# Substitutions in a minibinder for Huntingtin interacting protein K

The surface this binder covers is an exposed strand edge with a patch of helix beside it, mixing hydrophobic side chains with a few charges. It belongs to Huntingtin interacting protein K from flowering plants (Mesangiospermae), and the sequence used may be just one domain. The 89-residue minibinder has three strands and two helices, and it lays its first strand along the target's edge.

Target sequence: MFLHALFMVQAMAALASSKEADWNAMRLREKELAAVKINPADVEIIATYPQVHLNITCVQLDKKIAERTLREHKGDAVAAVRFLLR

Starting binder: SNVFIILINLGPVDVVVISEKVGDGYVSNIHVDMPEKLSEEEKREVYENAKRALRIIENLLKSGKLSELQYHAFAAAAEFLKGMIEELQ

Predicted starting complex, target first:
Amino acid sequence: MFLHALFMVQAMAALASSKEADWNAMRLREKELAAVKINPADVEIIATYPQVHLNITCVQLDKKIAERTLREHKGDAVAAVRFLLR
Amino acid sequence: SNVFIILINLGPVDVVVISEKVGDGYVSNIHVDMPEKLSEEEKREVYENAKRALRIIENLLKSGKLSELQYHAFAAAAEFLKGMIEELQ
Repeated sequence: MFLHALFMVQAMAALASSKEADWNAMRLREKELAAVKINPADVEIIATYPQVHLNITCVQLDKKIAERTLREHKGDAVAAVRFLLR
Repeated sequence: SNVFIILINLGPVDVVVISEKVGDGYVSNIHVDMPEKLSEEEKREVYENAKRALRIIENLLKSGKLSELQYHAFAAAAEFLKGMIEELQ
């Protein structure tokens, strides 16, 4: 439900906008991701939106692959995503 | 494809938005990777990068070119970045 996701985002934004220690606590809030290397399919989005460049990358993939990638990175969502997007 | 992931690099801070369609709605989870402490210089870098990223994302949201899943993901990212900007200014 979009309202649930929006509530979670607002809670995370409040934590991110506090002191540095609070930001570190947010680093560990993760969904399960399964790990398998996938070449990012985000080139089409980047090419379509010229303002999306060096600082923003994205990918769309199957949930099973995302879950496997997360498991191979021990639940570290940021590491898993960096791997998927490398 | 039922998961959409956005990585936003703000310098010493990375923000990861992971969004998924669940039933008739969407769930977004946000993960932040940052050092335990940021110098004042690093805070300024994050602030400026967050403003630039937010501008780009707001343009994407207005473009009419995003799928519903993608829209929810970028909307979550935008709200997160707004909060960061307000706290770092």

All the structures and binding outcomes here are computed predictions, with no affinity measurements behind them. A script picks the substitutions, and each design is compared with the parent sequence, meaning the best one so far.

## F80→W

Q: The binder's F80, in its second helix, rests against the target's M26. What does a larger aromatic ring do here?

A: By the model, the design is about as likely to bind as the starting sequence, which remains the parent. The binder repositions and W80 meets the target's F7, apparently trading one hydrophobic contact for another.

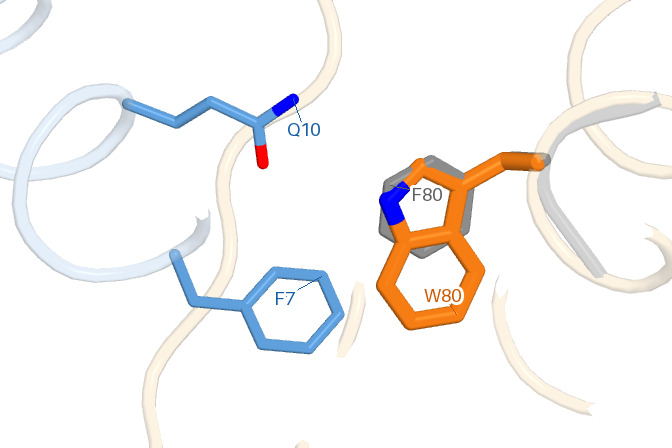
F80→W near the target's F7 and Q10, with the old binder laid onto the new pose, the old side chain gray, the new one orange and target residues blue. Dashes in these pictures mark polar contacts in a single prediction; the text follows the consensus of the predictions, so the two can differ.

## D33→E/E36→R

Q: D33, on the binder's third strand, touches the target's V78 and forms a salt bridge with R82. E36, in a loop, has no lasting target contact. What if the first acid lengthens and the second becomes a base?

A: The predicted chance of binding hardly moves, and the parent stays. The model cannot place this design reliably, so there are no new contacts to interpret.

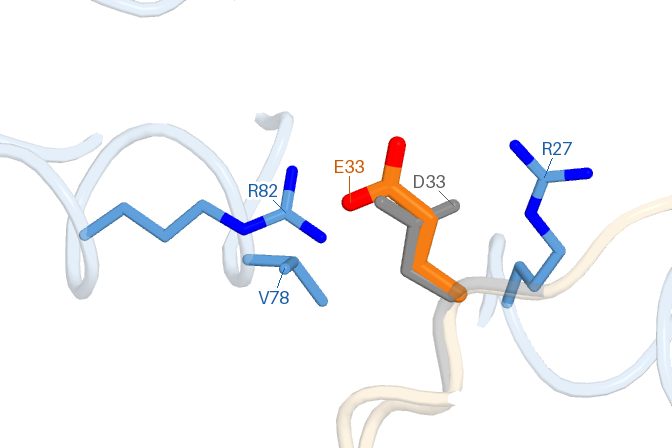
D33→E laid onto the earlier pose, with the target's R27, V78 and R82.

## N9→Q

Q: N9, on the binder's first strand, hydrogen-bonds to the target's N55 through its backbone. Does one extra methylene matter?

A: The model finds this design far more likely to bind, and it becomes the parent sequence. Q9 keeps the backbone pairing, while its side chain lies against N55 and hydrogen-bonds to it.

The binder also settles differently, adding hydrogen bonds from its G11 backbone and E45 to the target's H53, and from its N49 to the backbone of the target's V52. The longer amide probably reaches N55 in a geometry that lets the strand pairing extend.

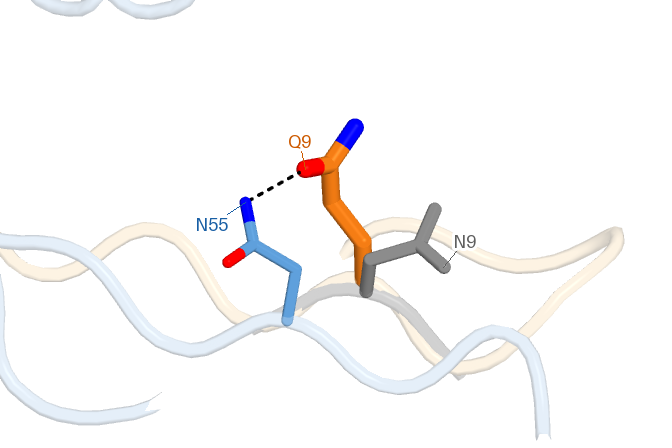
N9→Q at the target's N55, with the old binder laid onto the new pose.

## A53→P/K62→L

Q: Both positions lie in the binder's first helix, where A53 grazes the target's L54 and I56 and K62 makes no consistent contact. How do proline and leucine fare?

A: Binding is predicted to be much less likely, so neither is kept. P53 presses on the target's I56, and L62 stays clear. The binder moves, losing Q9's side-chain contacts with the target's N55 and G11's bond to H53. Proline may distort the helix, though the two substitutions cannot be separated.

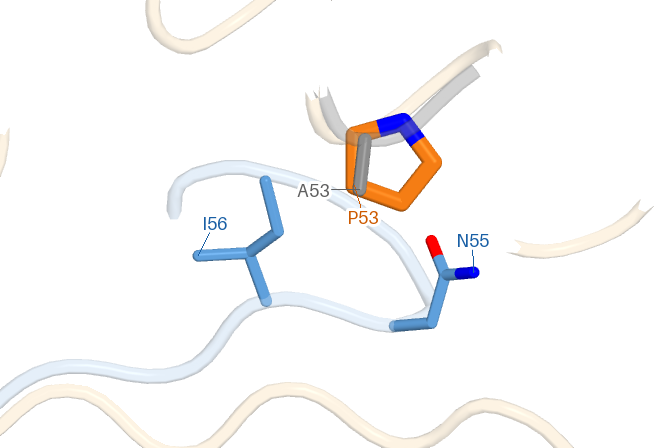
A53→P by the target's N55 and I56, with the old binder laid onto the new pose.

## D33→E/Q70→K

Q: The binder's D33 still contacts the target's V78 and R82, and Q70, in the second helix, hydrogen-bonds to the target's Q60. What comes of a longer acid and a new positive charge?

A: This design is more likely to bind, by the model, and both substitutions carry forward. In an adjusted pose, E33 retains both contacts, though it nears the target's like-charged D76. K70 only brushes the target's E44 and Q60, and the binder's I8 gains contact with the target's I56. Attraction between K70 and E44 may help, but lysine is not tested alone.

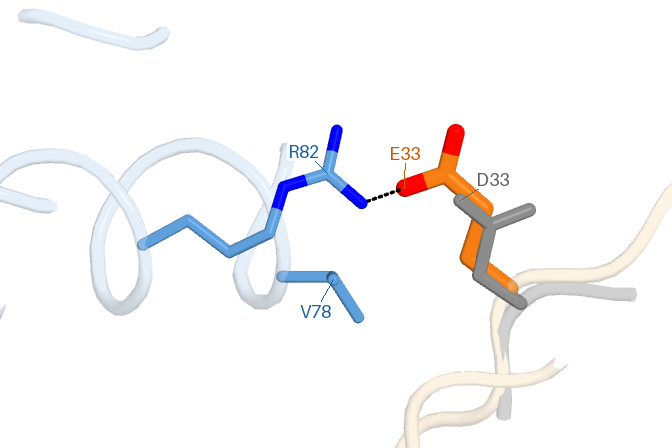
D33→E beside the target's V78 and R82.

## E41→R

Q: E41, in the binder's first helix, has no regular partner on the target. Does reversing its charge register?

A: The modelled likelihood of binding is essentially unchanged, as is the parent. R41 finds no partner either, which probably explains the indifference.

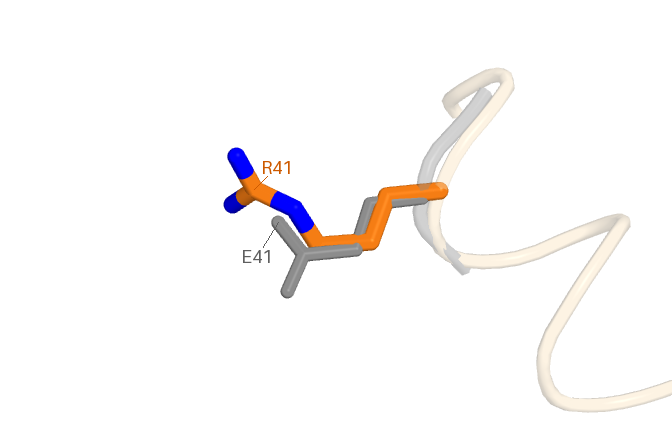
E41→R, with no target residue close enough to draw.

## E20→R/A53→T

Q: E20, on the binder's second strand, forms a salt bridge with the target's K63, while A53 skims the target's L54 and I56. What happens with arginine and threonine?

A: The design is far less likely to bind in the model and is dropped. No dependable pose emerges. Arginine would put a positive charge beside K63, and branched threonine may crowd position 53, so either could contribute.

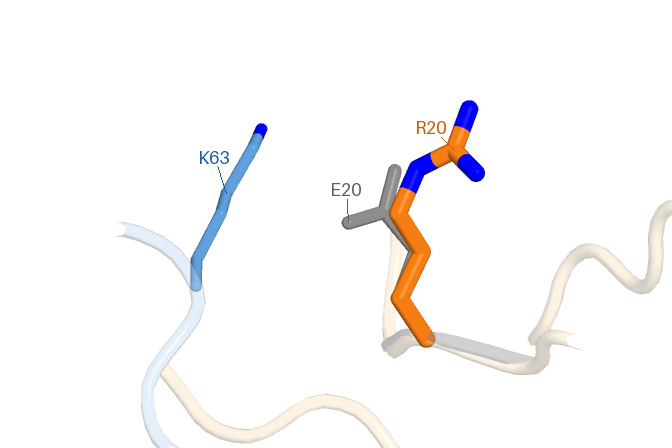
E20→R laid onto the earlier pose, with the target's K63.

## A53→L/F74→Y

Q: The binder's A53 lightly contacts the target's L54 and I56, and F74, in the second helix, leans on the target's I46. Is there room for leucine and an added hydroxyl?

A: The predicted chance of binding falls sharply, the placement is uncertain, and the parent stands. Proline, threonine and leucine at 53 have all accompanied large losses, suggesting limited space. Each came with another substitution, however, and here tyrosine's hydroxyl may sit poorly beside hydrophobic I46.

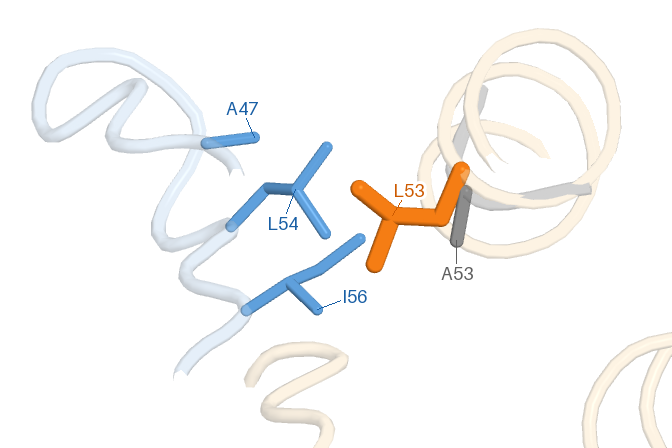
A53→L laid onto the earlier pose, with the target's A47, L54 and I56.

## D14→M/R52→P

Q: D14, on the binder's second strand, pairs with the target's R82. R52, in the first helix, lies across the target's V52 and L54. What do methionine and proline do?

A: The model rates binding as much less likely, and both are discarded. With no trustworthy pose, chemistry offers two possible reasons: methionine cannot make the salt bridge, and proline removes a long contacting side chain while straining the helix.

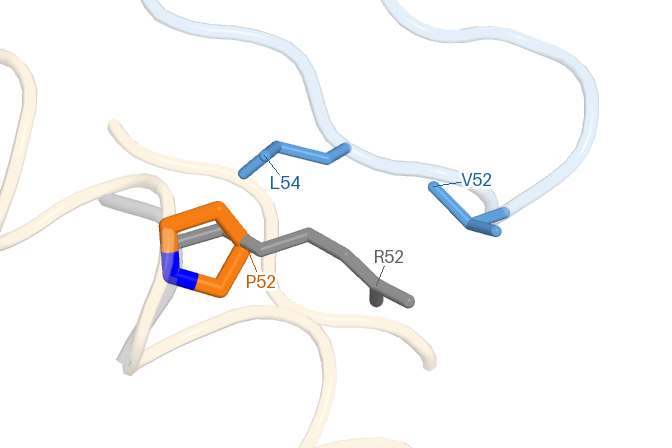
R52→P laid onto the earlier pose, with the target's V52 and L54.

## Q9→L/G11→L

Q: The binder's Q9 bonds to the target's N55, and G11, in the following loop, pairs its backbone with the target's H53. Can leucines do these jobs?

A: This design is far less likely to bind, by the model, and is set aside without a clear pose. Leucine lacks glutamine's hydrogen-bonding amide, and the loop may need a backbone shape that glycine adopts more easily.

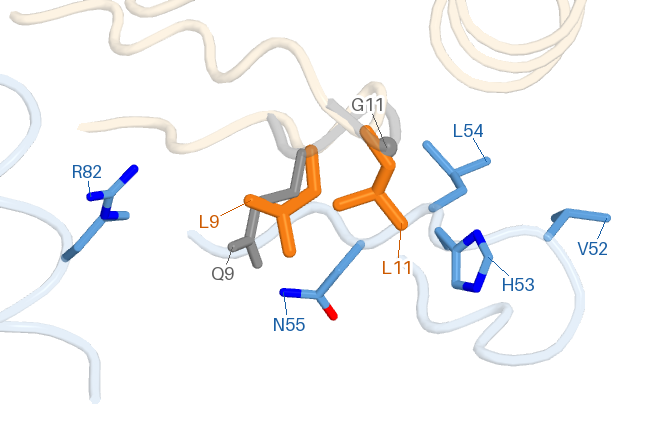
Q9→L/G11→L laid onto the earlier pose, with the target's V52 through N55 and R82.

## N49→D

Q: N49, in the binder's first helix, hydrogen-bonds to the backbone of the target's V52 and touches L54. Can an acid of similar shape stand in?

A: Predicted binding becomes far less likely, so N49 stays. The model settles on no reliable pose. Asparagine can donate a hydrogen bond to a backbone carbonyl, whereas aspartate cannot, and its charge would sit beside hydrophobic residues. Both effects plausibly contribute.

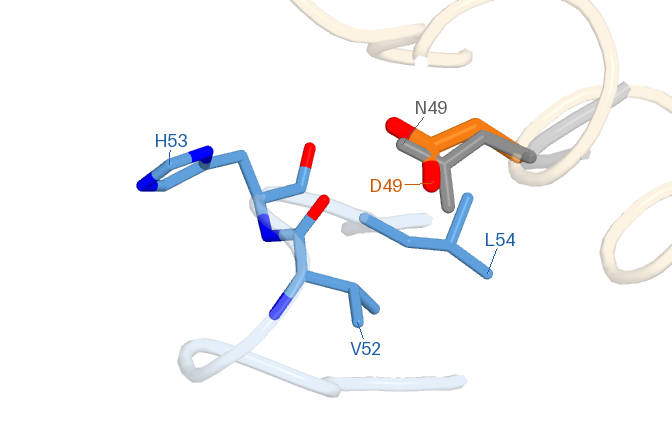
N49→D laid onto the earlier pose, with the target's V52, H53 and L54.

## N2→L/L69→M

Q: N2, on the binder's first strand, shares a backbone hydrogen bond with the target's L61. L69, in the second helix, just reaches the target's Q60. How do leucine and methionine compare?

A: By the model, this design is more likely to bind, and it takes over as the parent sequence. L2 rests against Q60, while M69's contact remains faint. Position 2's bond to L61 is no longer seen, but the binder's S1 gains a backbone bond to the target's K63. A better-seated strand end may explain the gain, though neither substitution is isolated.

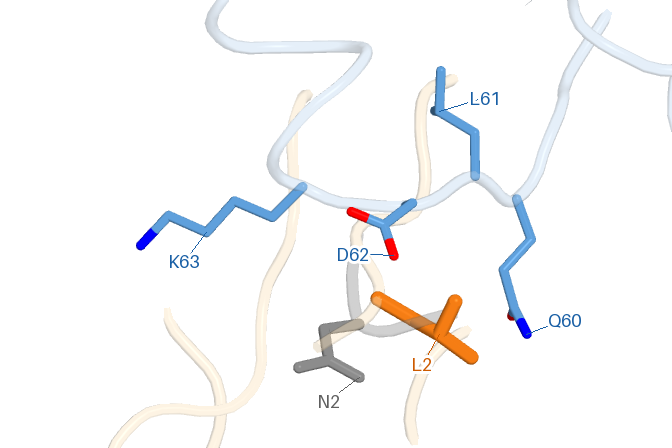
N2→L beside the target's Q60, L61, D62 and K63.

## V3→M/L7→V

Q: On the binder's first strand, V3 touches the target's L61 and K63, and L7 touches L85. Their backbones pair with the target's L61 and T57. What if one grows and the other shrinks?

A: The design is much less likely to bind, by the model, and neither substitution is kept. The backbone bonds survive and V7 still reaches L85, but M3's side chain trades L61 for the target's A66. The binder's K70 also loses a salt bridge with the target's E44 that the current parent makes. A poorer hydrophobic fit is plausible, although these changes do not fully explain so large a loss.

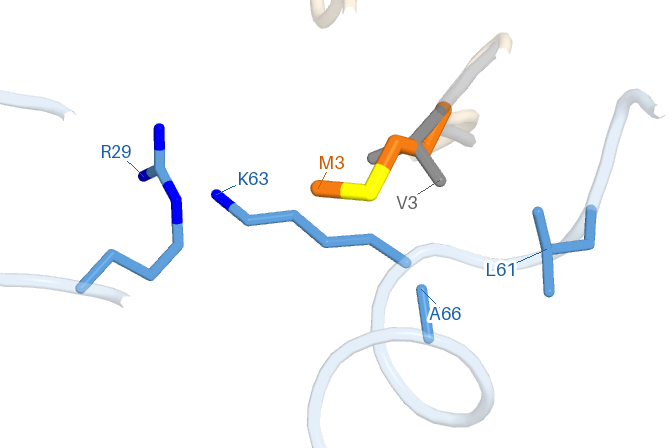
V3→M among the target's R29, L61, K63 and A66, with the old binder laid onto the new pose.

## Q9→N/K70→Q

Q: The binder's Q9 engages the target's N55, and K70 pairs with the target's E44. What happens when both revert to their starting residues?

A: The modelled chance of binding drops steeply, and the parent holds. N9 keeps only the backbone bond, and Q70 hardly reaches the target's Q60. As the binder moves, its E45 releases the target's H53 and its N49 releases V52 and L54. This fits the idea that Q9 supports the neighboring contacts, though the missing salt bridge may matter too.

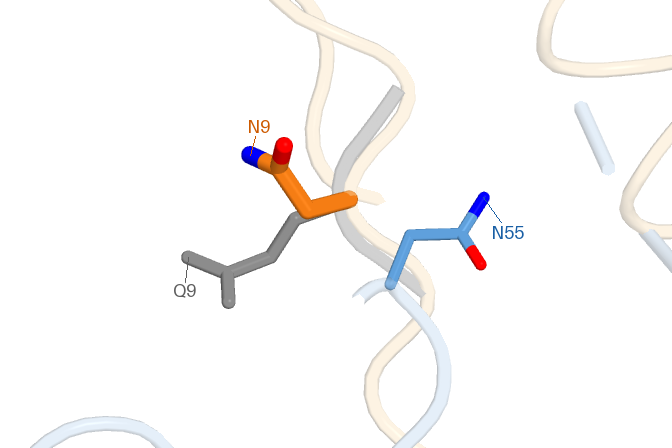
Q9→N at the target's N55, with the old binder laid onto the new pose.

## H31→F/L60→Y

Q: H31, on the binder's third strand, sits against the target's A77, and L60, in the first helix, against the target's I46. What do phenylalanine and tyrosine bring?

A: Binding is about equally likely in the model, so the parent is retained. Both contacts persist. Y60 adds a hydrogen bond to the target's E44 while the binder's K70 loses its salt bridge there, and the two changes may cancel.

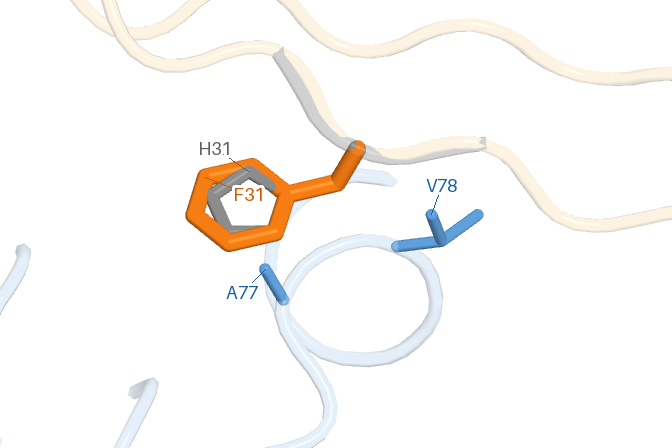
H31→F beside the target's A77 and V78.

## V32→I/E33→D

Q: On the binder's third strand, V32 grazes the target's V78, while E33 contacts V78 and R82 close to D76. Does enlarging one and shortening the other matter?

A: The model sees little difference in the chance of binding, and the parent continues. I32 remains marginal, and D33 keeps both contacts without the close approach to D76. Either acid seems able to serve R82.

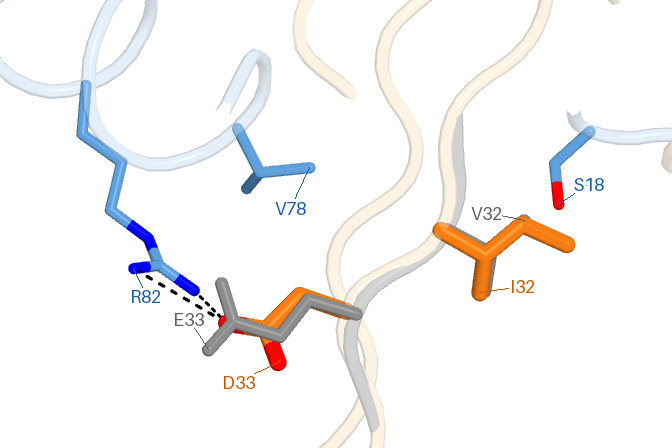
V32→I/E33→D near the target's S18, V78 and R82, with the old binder laid onto the new pose.

## Q9→N/L10→Y

Q: The binder's Q9 holds the target's N55, and L10, in the loop, skims the target's H53 and L54. How does a shorter amide do next to an aromatic ring?

A: This design is less likely to bind, by the model, and is not adopted. N9 again makes only the backbone bond, and Y10 gains no firmer contact. The binder's D14 now touches the target's V78, but E33 loses the target's R82 and N49 loses L54. Shortening position 9 is a likely contributor, since both designs that do so lose ground.

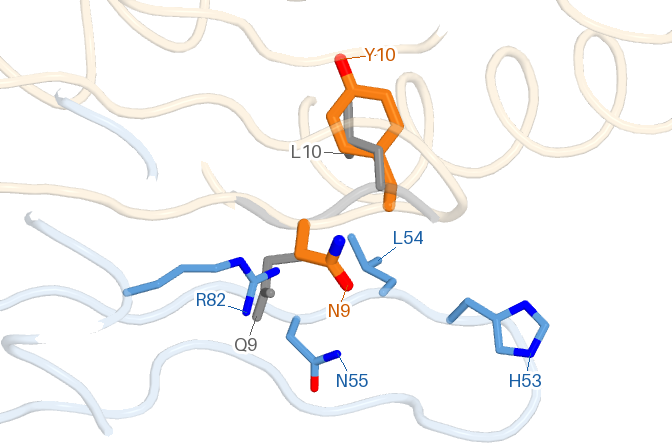
Q9→N/L10→Y with the target's H53, L54, N55 and R82.

## I5→W/I8→V

Q: On the binder's first strand, I5 pairs its backbone with the target's V59 and nestles against L61 and V81, while I8 touches the target's I56. What follows from tryptophan and valine?

A: The model makes this design far less likely to bind and cannot place it with confidence, so the parent stays. Tryptophan may be too bulky for the space beside L61 and V81, and valine may weaken the contact with I56.

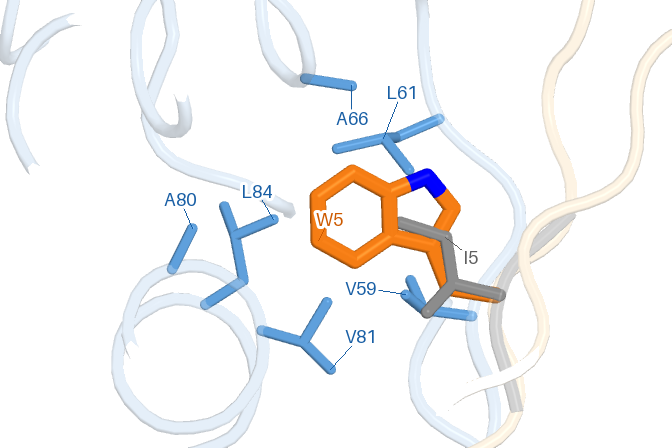
I5→W laid onto the earlier pose, with target residues including V59, L61, V81 and L84.

## The resulting design

The best design overall carries N2→L/N9→Q/D33→E/L69→M/Q70→K. By the model, it is far more likely to bind than the starting sequence, and its interface is predicted with confidence.

Final binder: SLVFIILIQLGPVDVVVISEKVGDGYVSNIHVEMPEKLSEEEKREVYENAKRALRIIENLLKSGKLSEMKYHAFAAAAEFLKGMIEELQ

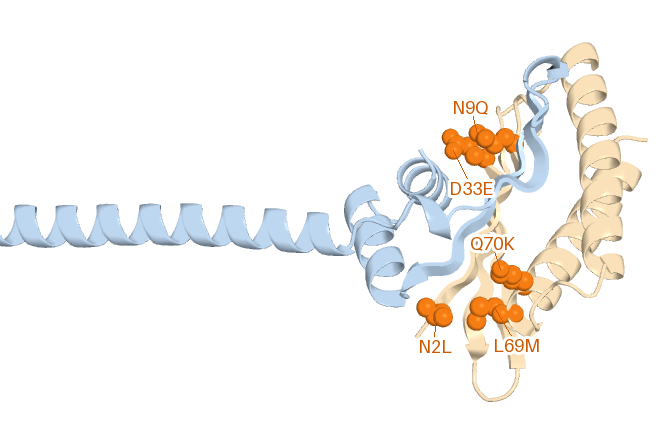
The whole final complex, with the target pale blue, the binder pale orange and the side chains that differ from the start as orange spheres.

## What this target wants from a binder

The predictions favor a binder strand that pairs with the target's edge from H53 to K63. Glutamine at binder position 9, facing the target's N55, is the clearest gain. Nearby, they favor the binder's N49 as a neutral hydrogen-bond donor and support keeping G11 and E45, which both meet the target's H53.

The modelled hydrophobic contacts call for moderate aliphatic side chains at binder positions 3, 5, 7, 8 and 16, covering the target's I56, L61, V78, V81 and L85. The binder's L2 and F4 lie over the target's Q60, R52 over V52 and L54, and L60 and F74 over I46. Around these, the favored design matches charges, with acids at 14 and 33 for the target's R82, an acid at 20 for K63, and lysine at 70 for E44.

The predictions argue most directly against aspartate at binder position 49. On evidence from paired substitutions only, they also discourage shortening Q9, enlarging A53 or G11, putting proline in the first helix, resizing the first strand's hydrophobic side chains at 3, 5, 7 and 8, and giving up the acids at 14 and 20.